# Binding the helical face of an ESX-1 secretion-associated protein

A tryptophan, set one helical turn from an aspartate, marks one end of a long binding site on this ESX-1 secretion-associated protein from Streptosporangiaceae. From there, a largely hydrophobic strip runs to a second tryptophan in a loop.

Target sequence: MRRRAHELRECARRARSIAEGLGPCLDQAVSLATAKDAWQGWYAHEITGRLTDRQRGLRGMATQLVNDAGSWIAEADRLEQAADKAGKEAKAGR

Starting minibinder, 83 residues: GILRRLLAIVVEIARRFLDEEQVEDFISRVEAVADGAKSDTDPAAILAAIELFVDVADAAHKRVKKKRKKLRRPAGLPDDDDD

Co-folded model of the target and the binder:
């Protein structure tokens, strides 16, 4: 139980670290591409749309990683509580 | 300038999320755009830089999806392969 809880907390930490970098990584590029009137034209609109779609995708993946991390922390907490209870019951049952 | 800043960010994303072979590929492509640029405000070069952003984002998405899958499997959680 405690070893599995530790592994879940490590997975959660890694997931949050990845999400922290992934979510905002296209923000500056999108801001520059959408703010410039010099990029008017069919191709500028097409490529800016593709970039915005990728930003949305990366933000979605970051959200999934944060959700995974939360679930893993909750499970780790449950496993540690179960291990604590099992230890107390073993002591009391003597 | 604006072009140089954009190209530096492409490399930063590649180095953070991709393996060494992919990073070298993106650095080579960034250098080609920079060498072909007439100025830091060359519209064609800036559009090429934005195309590199689309490509690096696609590569990062695939790489991170694999990392997420690896994290879920060793933790003994349900496998979610259909995302």
């Amino acid at each position: 139980m405690r070893r599995r809880a530790h592994e879940l907390r490590e997975c959660a930490r890694r997931a949050r670290s990845i999400a922290e970098g992934l979510g905002p990584c296209l923000d500056q590029a999108v801001s520059l591409a959408t703010a410039k009137d010099a990029w008017q034209g069919w191709y500028a609109h097409e490529i800016t749309g593709r970039l915005t779609d990728r930003q949305r995708g990366l933000r979605g993946m970051a959200t999934q990683l944060v959700n995974d991390a939360g679930s893993w922390i909750a499970e780790a907490d449950r496993l540690e509580q179960a291990a604590d209870k099992a230890g107390k019951e073993a002591k009391a049952g003597r | 300038g604006i072009l140089r800043r954009l190209l530096a960010i492409v490399v930063e994303i590649a180095r953070r999320f991709l393996d060494e072979e992919q990073v070298e590929d993106f650095i080579s492509r960034v250098e080609a755009v920079a060498d072909g640029a007439k100025s830091d405000t060359d519209p064609a070069a800036i559009l090429a830089a934005i195309e590199l952003f689309v490509d690096v984002a696609d590569a990062a998405h695939k790489r991170v999806k694999k990392k997420r899958k690896k994290l879920r499997r060793p933790a003994g959680l349900p496998d979610d392969d259909d995302d």

The binder laid helix 3 along the strip, from target W39 to target W72, with helix 1 alongside. Each design was made from the current lead and compared with it. All structures and outcomes here were predicted computationally, and none was tested by experiment.

## The middle of helix 3

I'd call F53L/A57G/H61R a heavy loser for predicted binding. Binder F53 had rested on target L26 and A29, A57 on target L26 and R54, and H61 on target L58 and M61. The variant could not be placed reliably. Lost packing or a helix loosened by glycine might be responsible, but no substitution was tested separately.

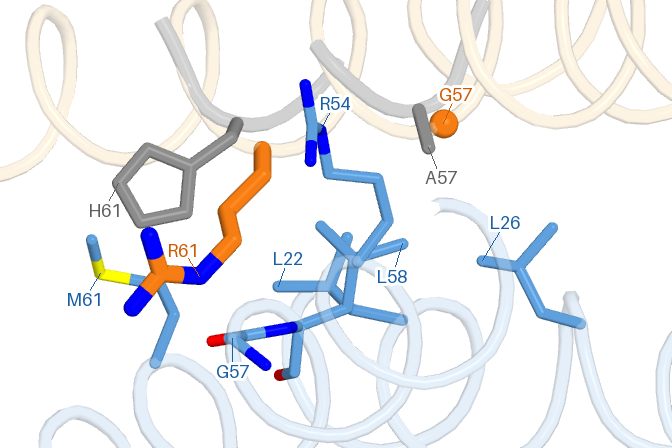
H61R and A57G, overlaid on the earlier pose near target L26, R54, L58 and M61, with old side chains gray, new ones orange and target residues blue. These views use one predicted model apiece and draw its polar contacts as dashes; a bond that most other predictions lack is treated as absent in the text.

So, V64I versus the current lead: the variant was predicted to bind far more weakly. Binder V64 had nestled among target I18, L22 and M61, and with isoleucine no dependable pose emerged. That hydrophobic patch may accommodate an extra carbon poorly.

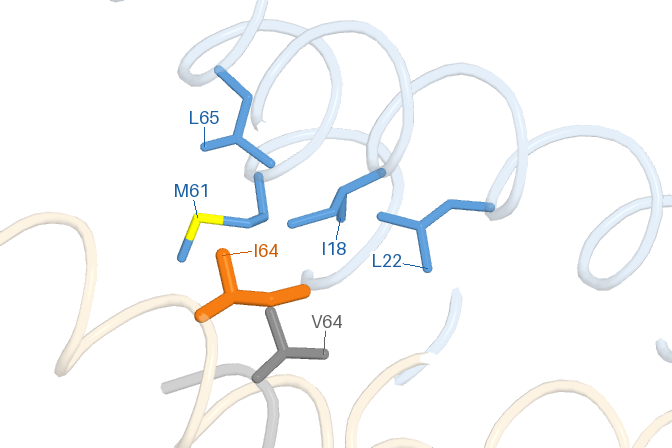
V64I beside target I18, L22, M61 and L65.

## The C-terminal end of helix 3

P74I strengthened predicted binding and became the current lead. Proline had made no steady contact, whereas isoleucine reached target E7 and C11, plausibly adding packing while making the helix more regular. Elsewhere, binder E51 gained a salt bridge to target R50, and binder V54, A57 and D58 lost some packing.

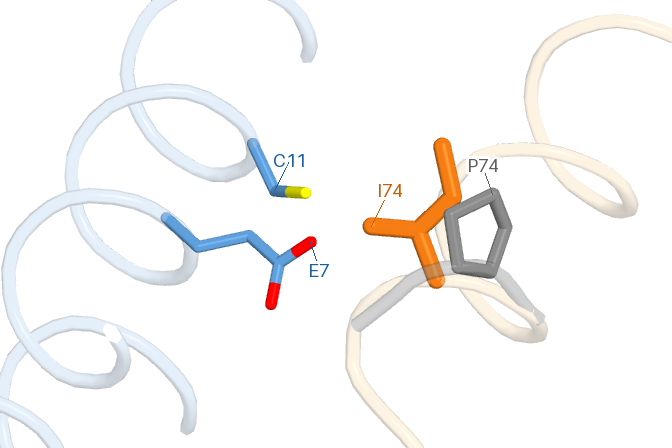
P74I beside target E7 and C11.

I'd call R16S/R68M/A75V a loser by a wide margin in predicted binding. Binder residue 16 left target G21, while V75 added target L8 and C11 to its W72 contact. Binder M68 lay against target M61, Q64 and L65, but lacked arginine's hydrogen bond to Q64 and salt bridge to target D68. Those losses may have outweighed the added packing.

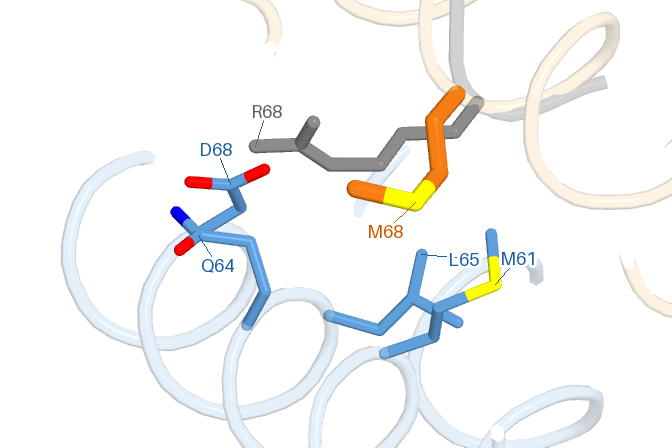
R68M near target M61, Q64, L65 and D68.

## Around the target's W39 loop

So, L6R/L47F/G76A versus the current lead: the variant was predicted to bind tighter, and all three substitutions were carried forward. Binder residue 6 kept target L32 but lost A29, residue 47 kept target W39 and I47 but lost Y43, and A76 grazed target R4. Binder V54, A57 and D58 regained their packing, while E51 lost its salt bridge and binder I2 and R5 left target L32. These scattered shifts did not single out a cause.

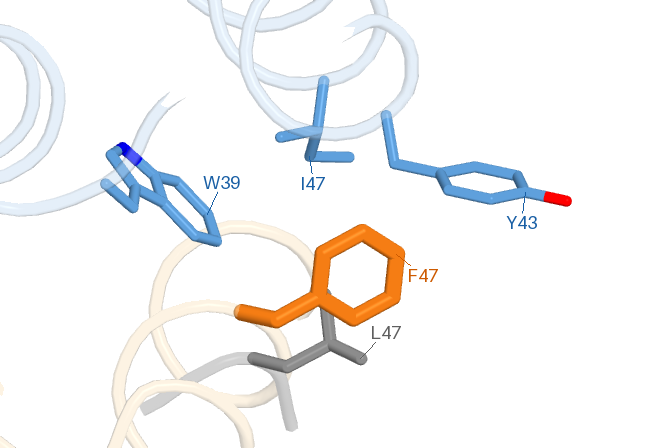
L47F among target W39, Y43 and I47.

F47K left predicted binding about unchanged, so F47 stayed. Lysine still lay against target W39 and exchanged target I47 for Y43, while several helix 1 contacts rearranged. Its long hydrocarbon stem may have stood in for the ring.

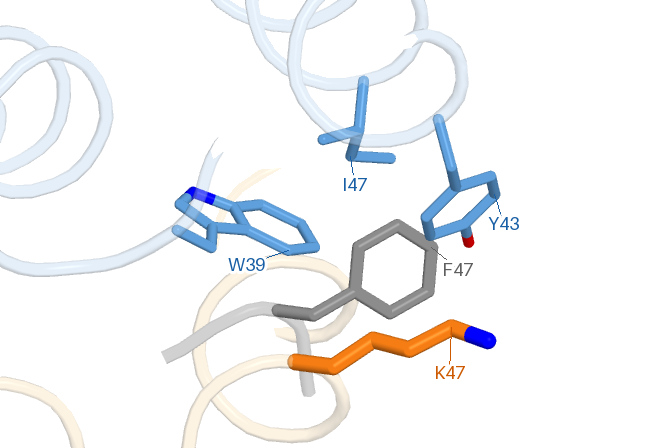
F47K among target W39, Y43 and I47.

## Facing target I18, M61 and their neighbors

I'd call I13L/V54I/V64I a loser for predicted binding. Binder residue 13 kept target C25, while residue 54 kept target R50 and R54 but lost L51. Here I64 retained valine's partners, so isoleucine could fit, although both designs containing it fell behind. Binder A57 also left target L26, suggesting that added bulk disturbed the seating of the helix.

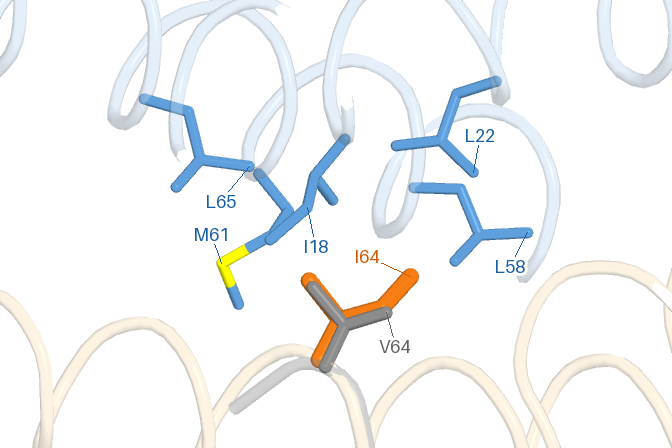
V64I near target I18, L22, L58, M61 and L65.

So, K67Q/L71A/D82S versus the current lead: the variant was expected to bind much more weakly. Binder L71 had spanned target C11, R14, A15 and W72; alanine reached only W72, and the pose shifted. Binder residue 67 kept target I18 and added R14, while residue 82 lost a faint touch on target M1. Removing leucine's bulk seemed the likeliest cause, though it was not isolated.

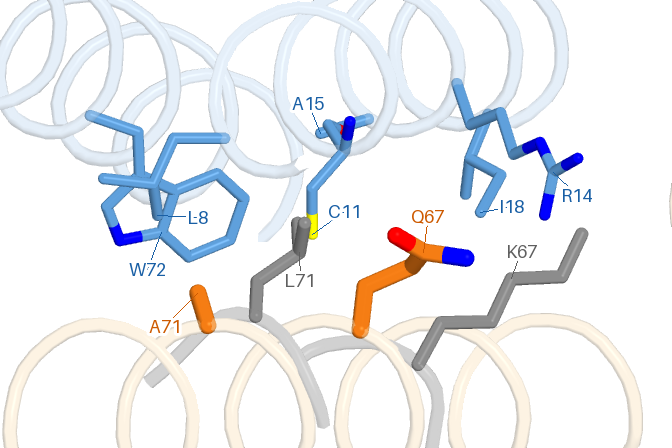
L71A and K67Q near target C11, R14, A15, I18 and W72, with the old binder overlaid on the new pose.

R16L/V64T/D80E weakened predicted binding. Binder residue 16 lost its hydrogen bond to the target S17 backbone and its contact with G21. Binder T64 kept target M61 but lost I18 and L22, and residue 80 made no lasting contact in either form. Threonine is about valine's size, so its hydroxyl may have been a poor match for the nonpolar patch, though losing R16 could also have mattered.

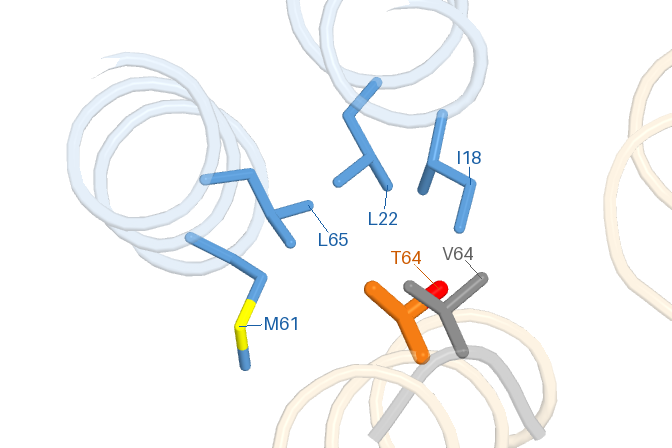
V64T beside target I18, L22, M61 and L65.

I'd call R68A a loser for modelled binding. Arginine had lain along target Q64 and L65, hydrogen-bonded to Q64 and paired with target D68; alanine merely brushed L65. This lone substitution showed that binder R68 contributed in the predictions, probably through both reach and charge.

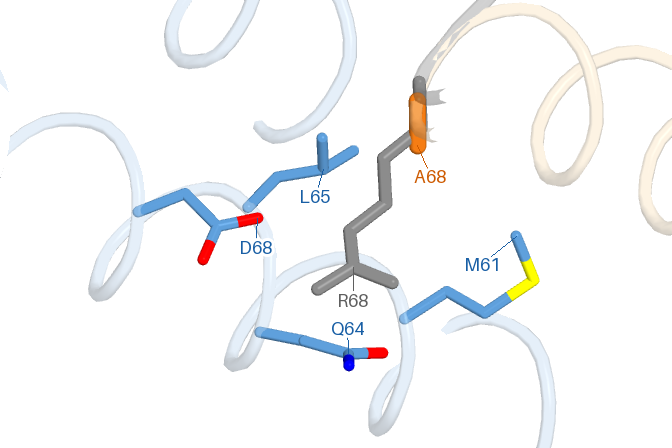
R68A near target M61, Q64, L65 and D68.

## The tail and the edges of the interface

So, D82N versus the current lead: they were predicted to bind about equally. Binder D82 had only skimmed target M1, and asparagine made no steady contact, so there was apparently little to lose.

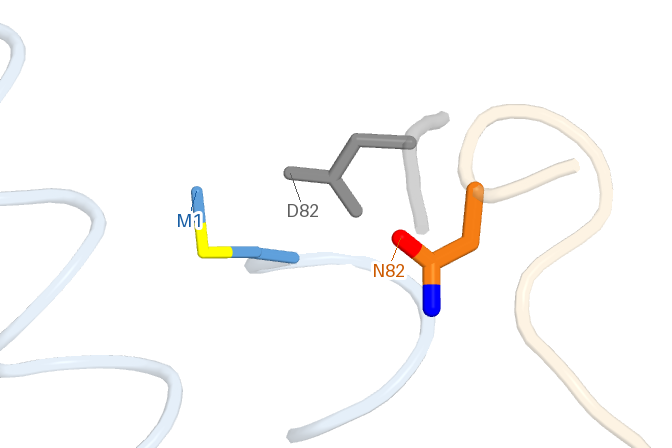
D82N with target M1.

F47Y left computed binding essentially unchanged. Tyrosine settled on target Y43, giving up phenylalanine's contacts with target W39 and I47. As with lysine, this corner seemed to offer alternative resting places.

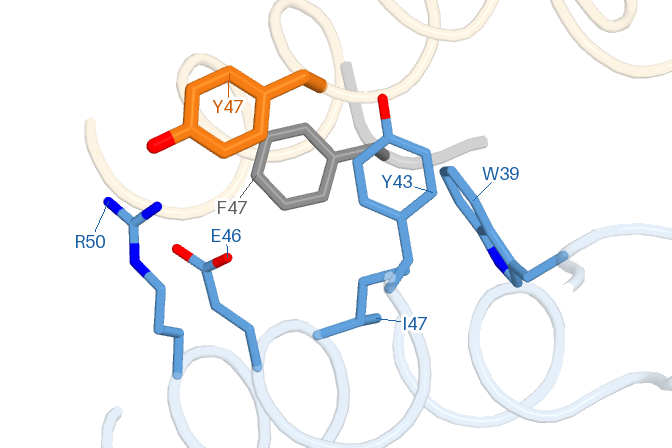
F47Y near target W39, Y43, E46, I47 and R50.

I'd call E51W neutral for predicted binding. Glutamate had made only glancing contact with target I47 and R50, whereas tryptophan pressed against both. The contacts did not explain why that brought no gain.

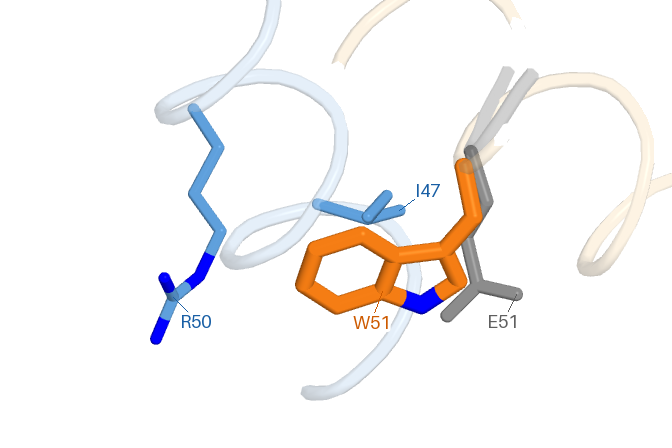
E51W beside target I47 and R50.

So, R6L/F47L/I74P versus the current lead: the variant was predicted to bind far more weakly. Binder R6 had touched target L32, F47 target W39 and I47, and I74 target C11; afterward, no trustworthy pose was found. These reversions restored the starting sequence except for A76, so that alanine could not sustain the earlier gains alone.

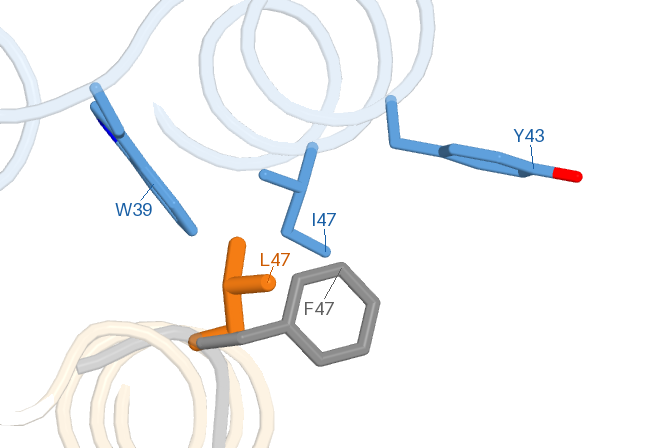
F47L overlaid on the earlier pose, near target W39, Y43 and I47.

## Along the contact face of helix 3

R72K left predicted binding much the same. Lysine kept arginine's contact with target W72 but lost its salt bridge to target D68. That bridge appeared dispensable, perhaps because binder R68 still paired with the same aspartate.

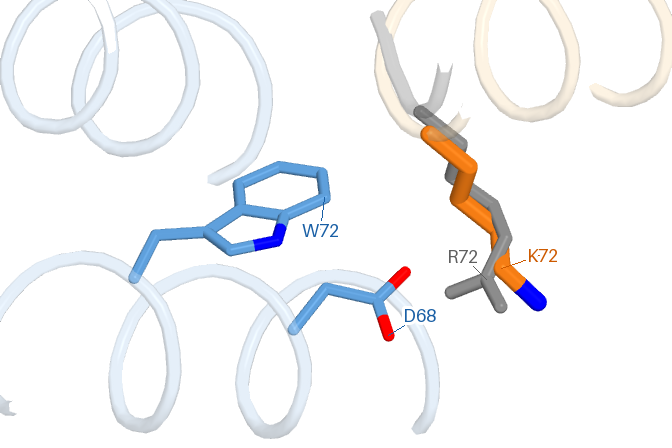
R72K beside target D68 and W72.

I'd call A76D neutral for expected binding. Both side chains just grazed target R4. Aspartate offered a complementary charge, but no salt bridge formed.

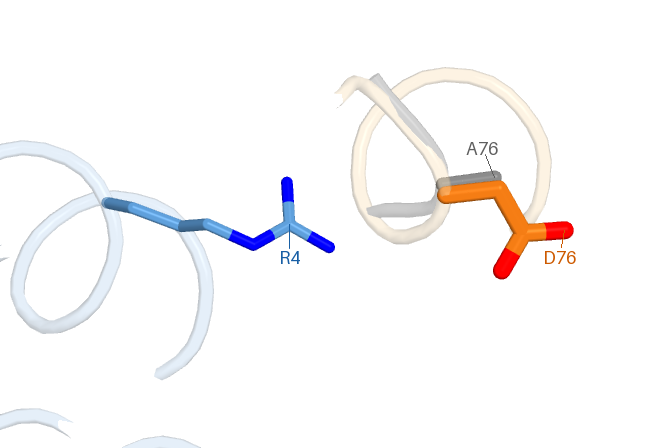
A76D with target R4.

So, H61K versus the current lead: their predicted binding was about the same. Lysine preserved histidine's contacts with target L58 and M61, presumably through its hydrocarbon stem, although binder D58 lost its packing against target R54.

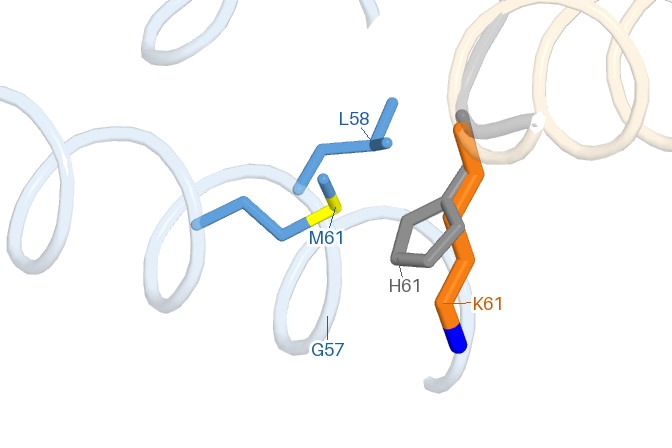
H61K beside target G57, L58 and M61.

I46V left modelled binding roughly unchanged, and the current lead stayed. Valine still reached target W39, suggesting that isoleucine's extra carbon added little.

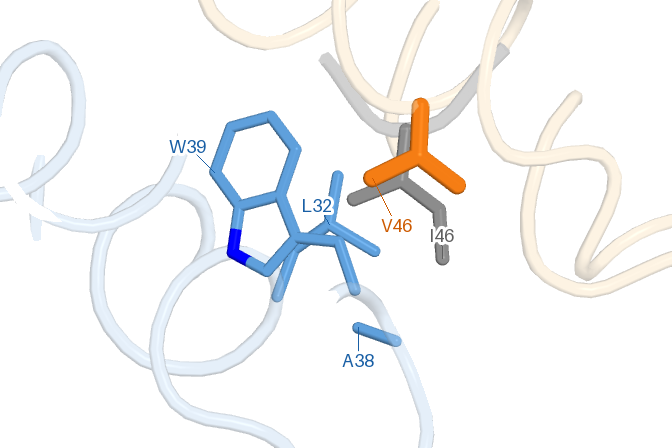
I46V near target L32, A38 and W39.

## The whole interface

The best design carried L6R/L47F/P74I/G76A. It had a confidently modelled interface and was predicted to bind far better than the starting binder.

Its sequence: GILRRRLAIVVEIARRFLDEEQVEDFISRVEAVADGAKSDTDPAAIFAAIELFVDVADAAHKRVKKKRKKLRRIAALPDDDDD

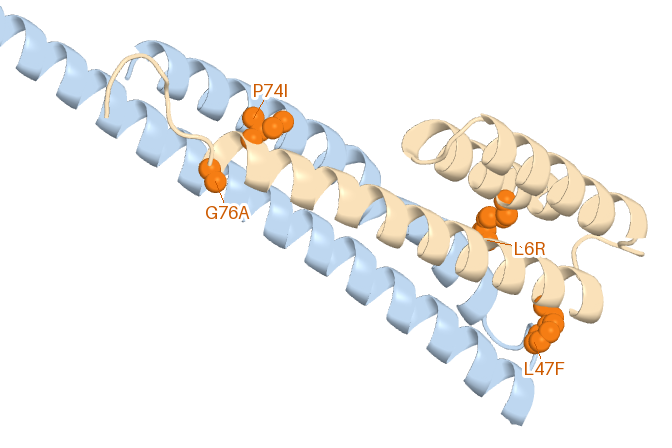
The whole final complex, with the target pale blue, the binder pale orange and side chains that differ from the start as orange spheres.

The predictions favored a long helix covering the target's hydrophobic strip. The clearest preferences, each backed by a single substitution, were binder V64 against target I18, L22 and M61, binder R68 reaching target Q64 and D68, and isoleucine over proline at binder position 74, beside target C11. Evidence from combined substitutions also supported keeping a bulky hydrophobic residue at binder position 71, arginine at 16, and the packing of F53, V54 and A57. L6R/L47F/G76A was favored as a group.

Binder positions 46, 47, 51, 61, 72, 76 and 82 each accepted an alternative with little predicted effect. The predictions argued against a larger or polar residue at binder position 64, an uncharged one at 68, proline at 74 and, more tentatively, a small side chain at 71 or glycine in the middle of helix 3.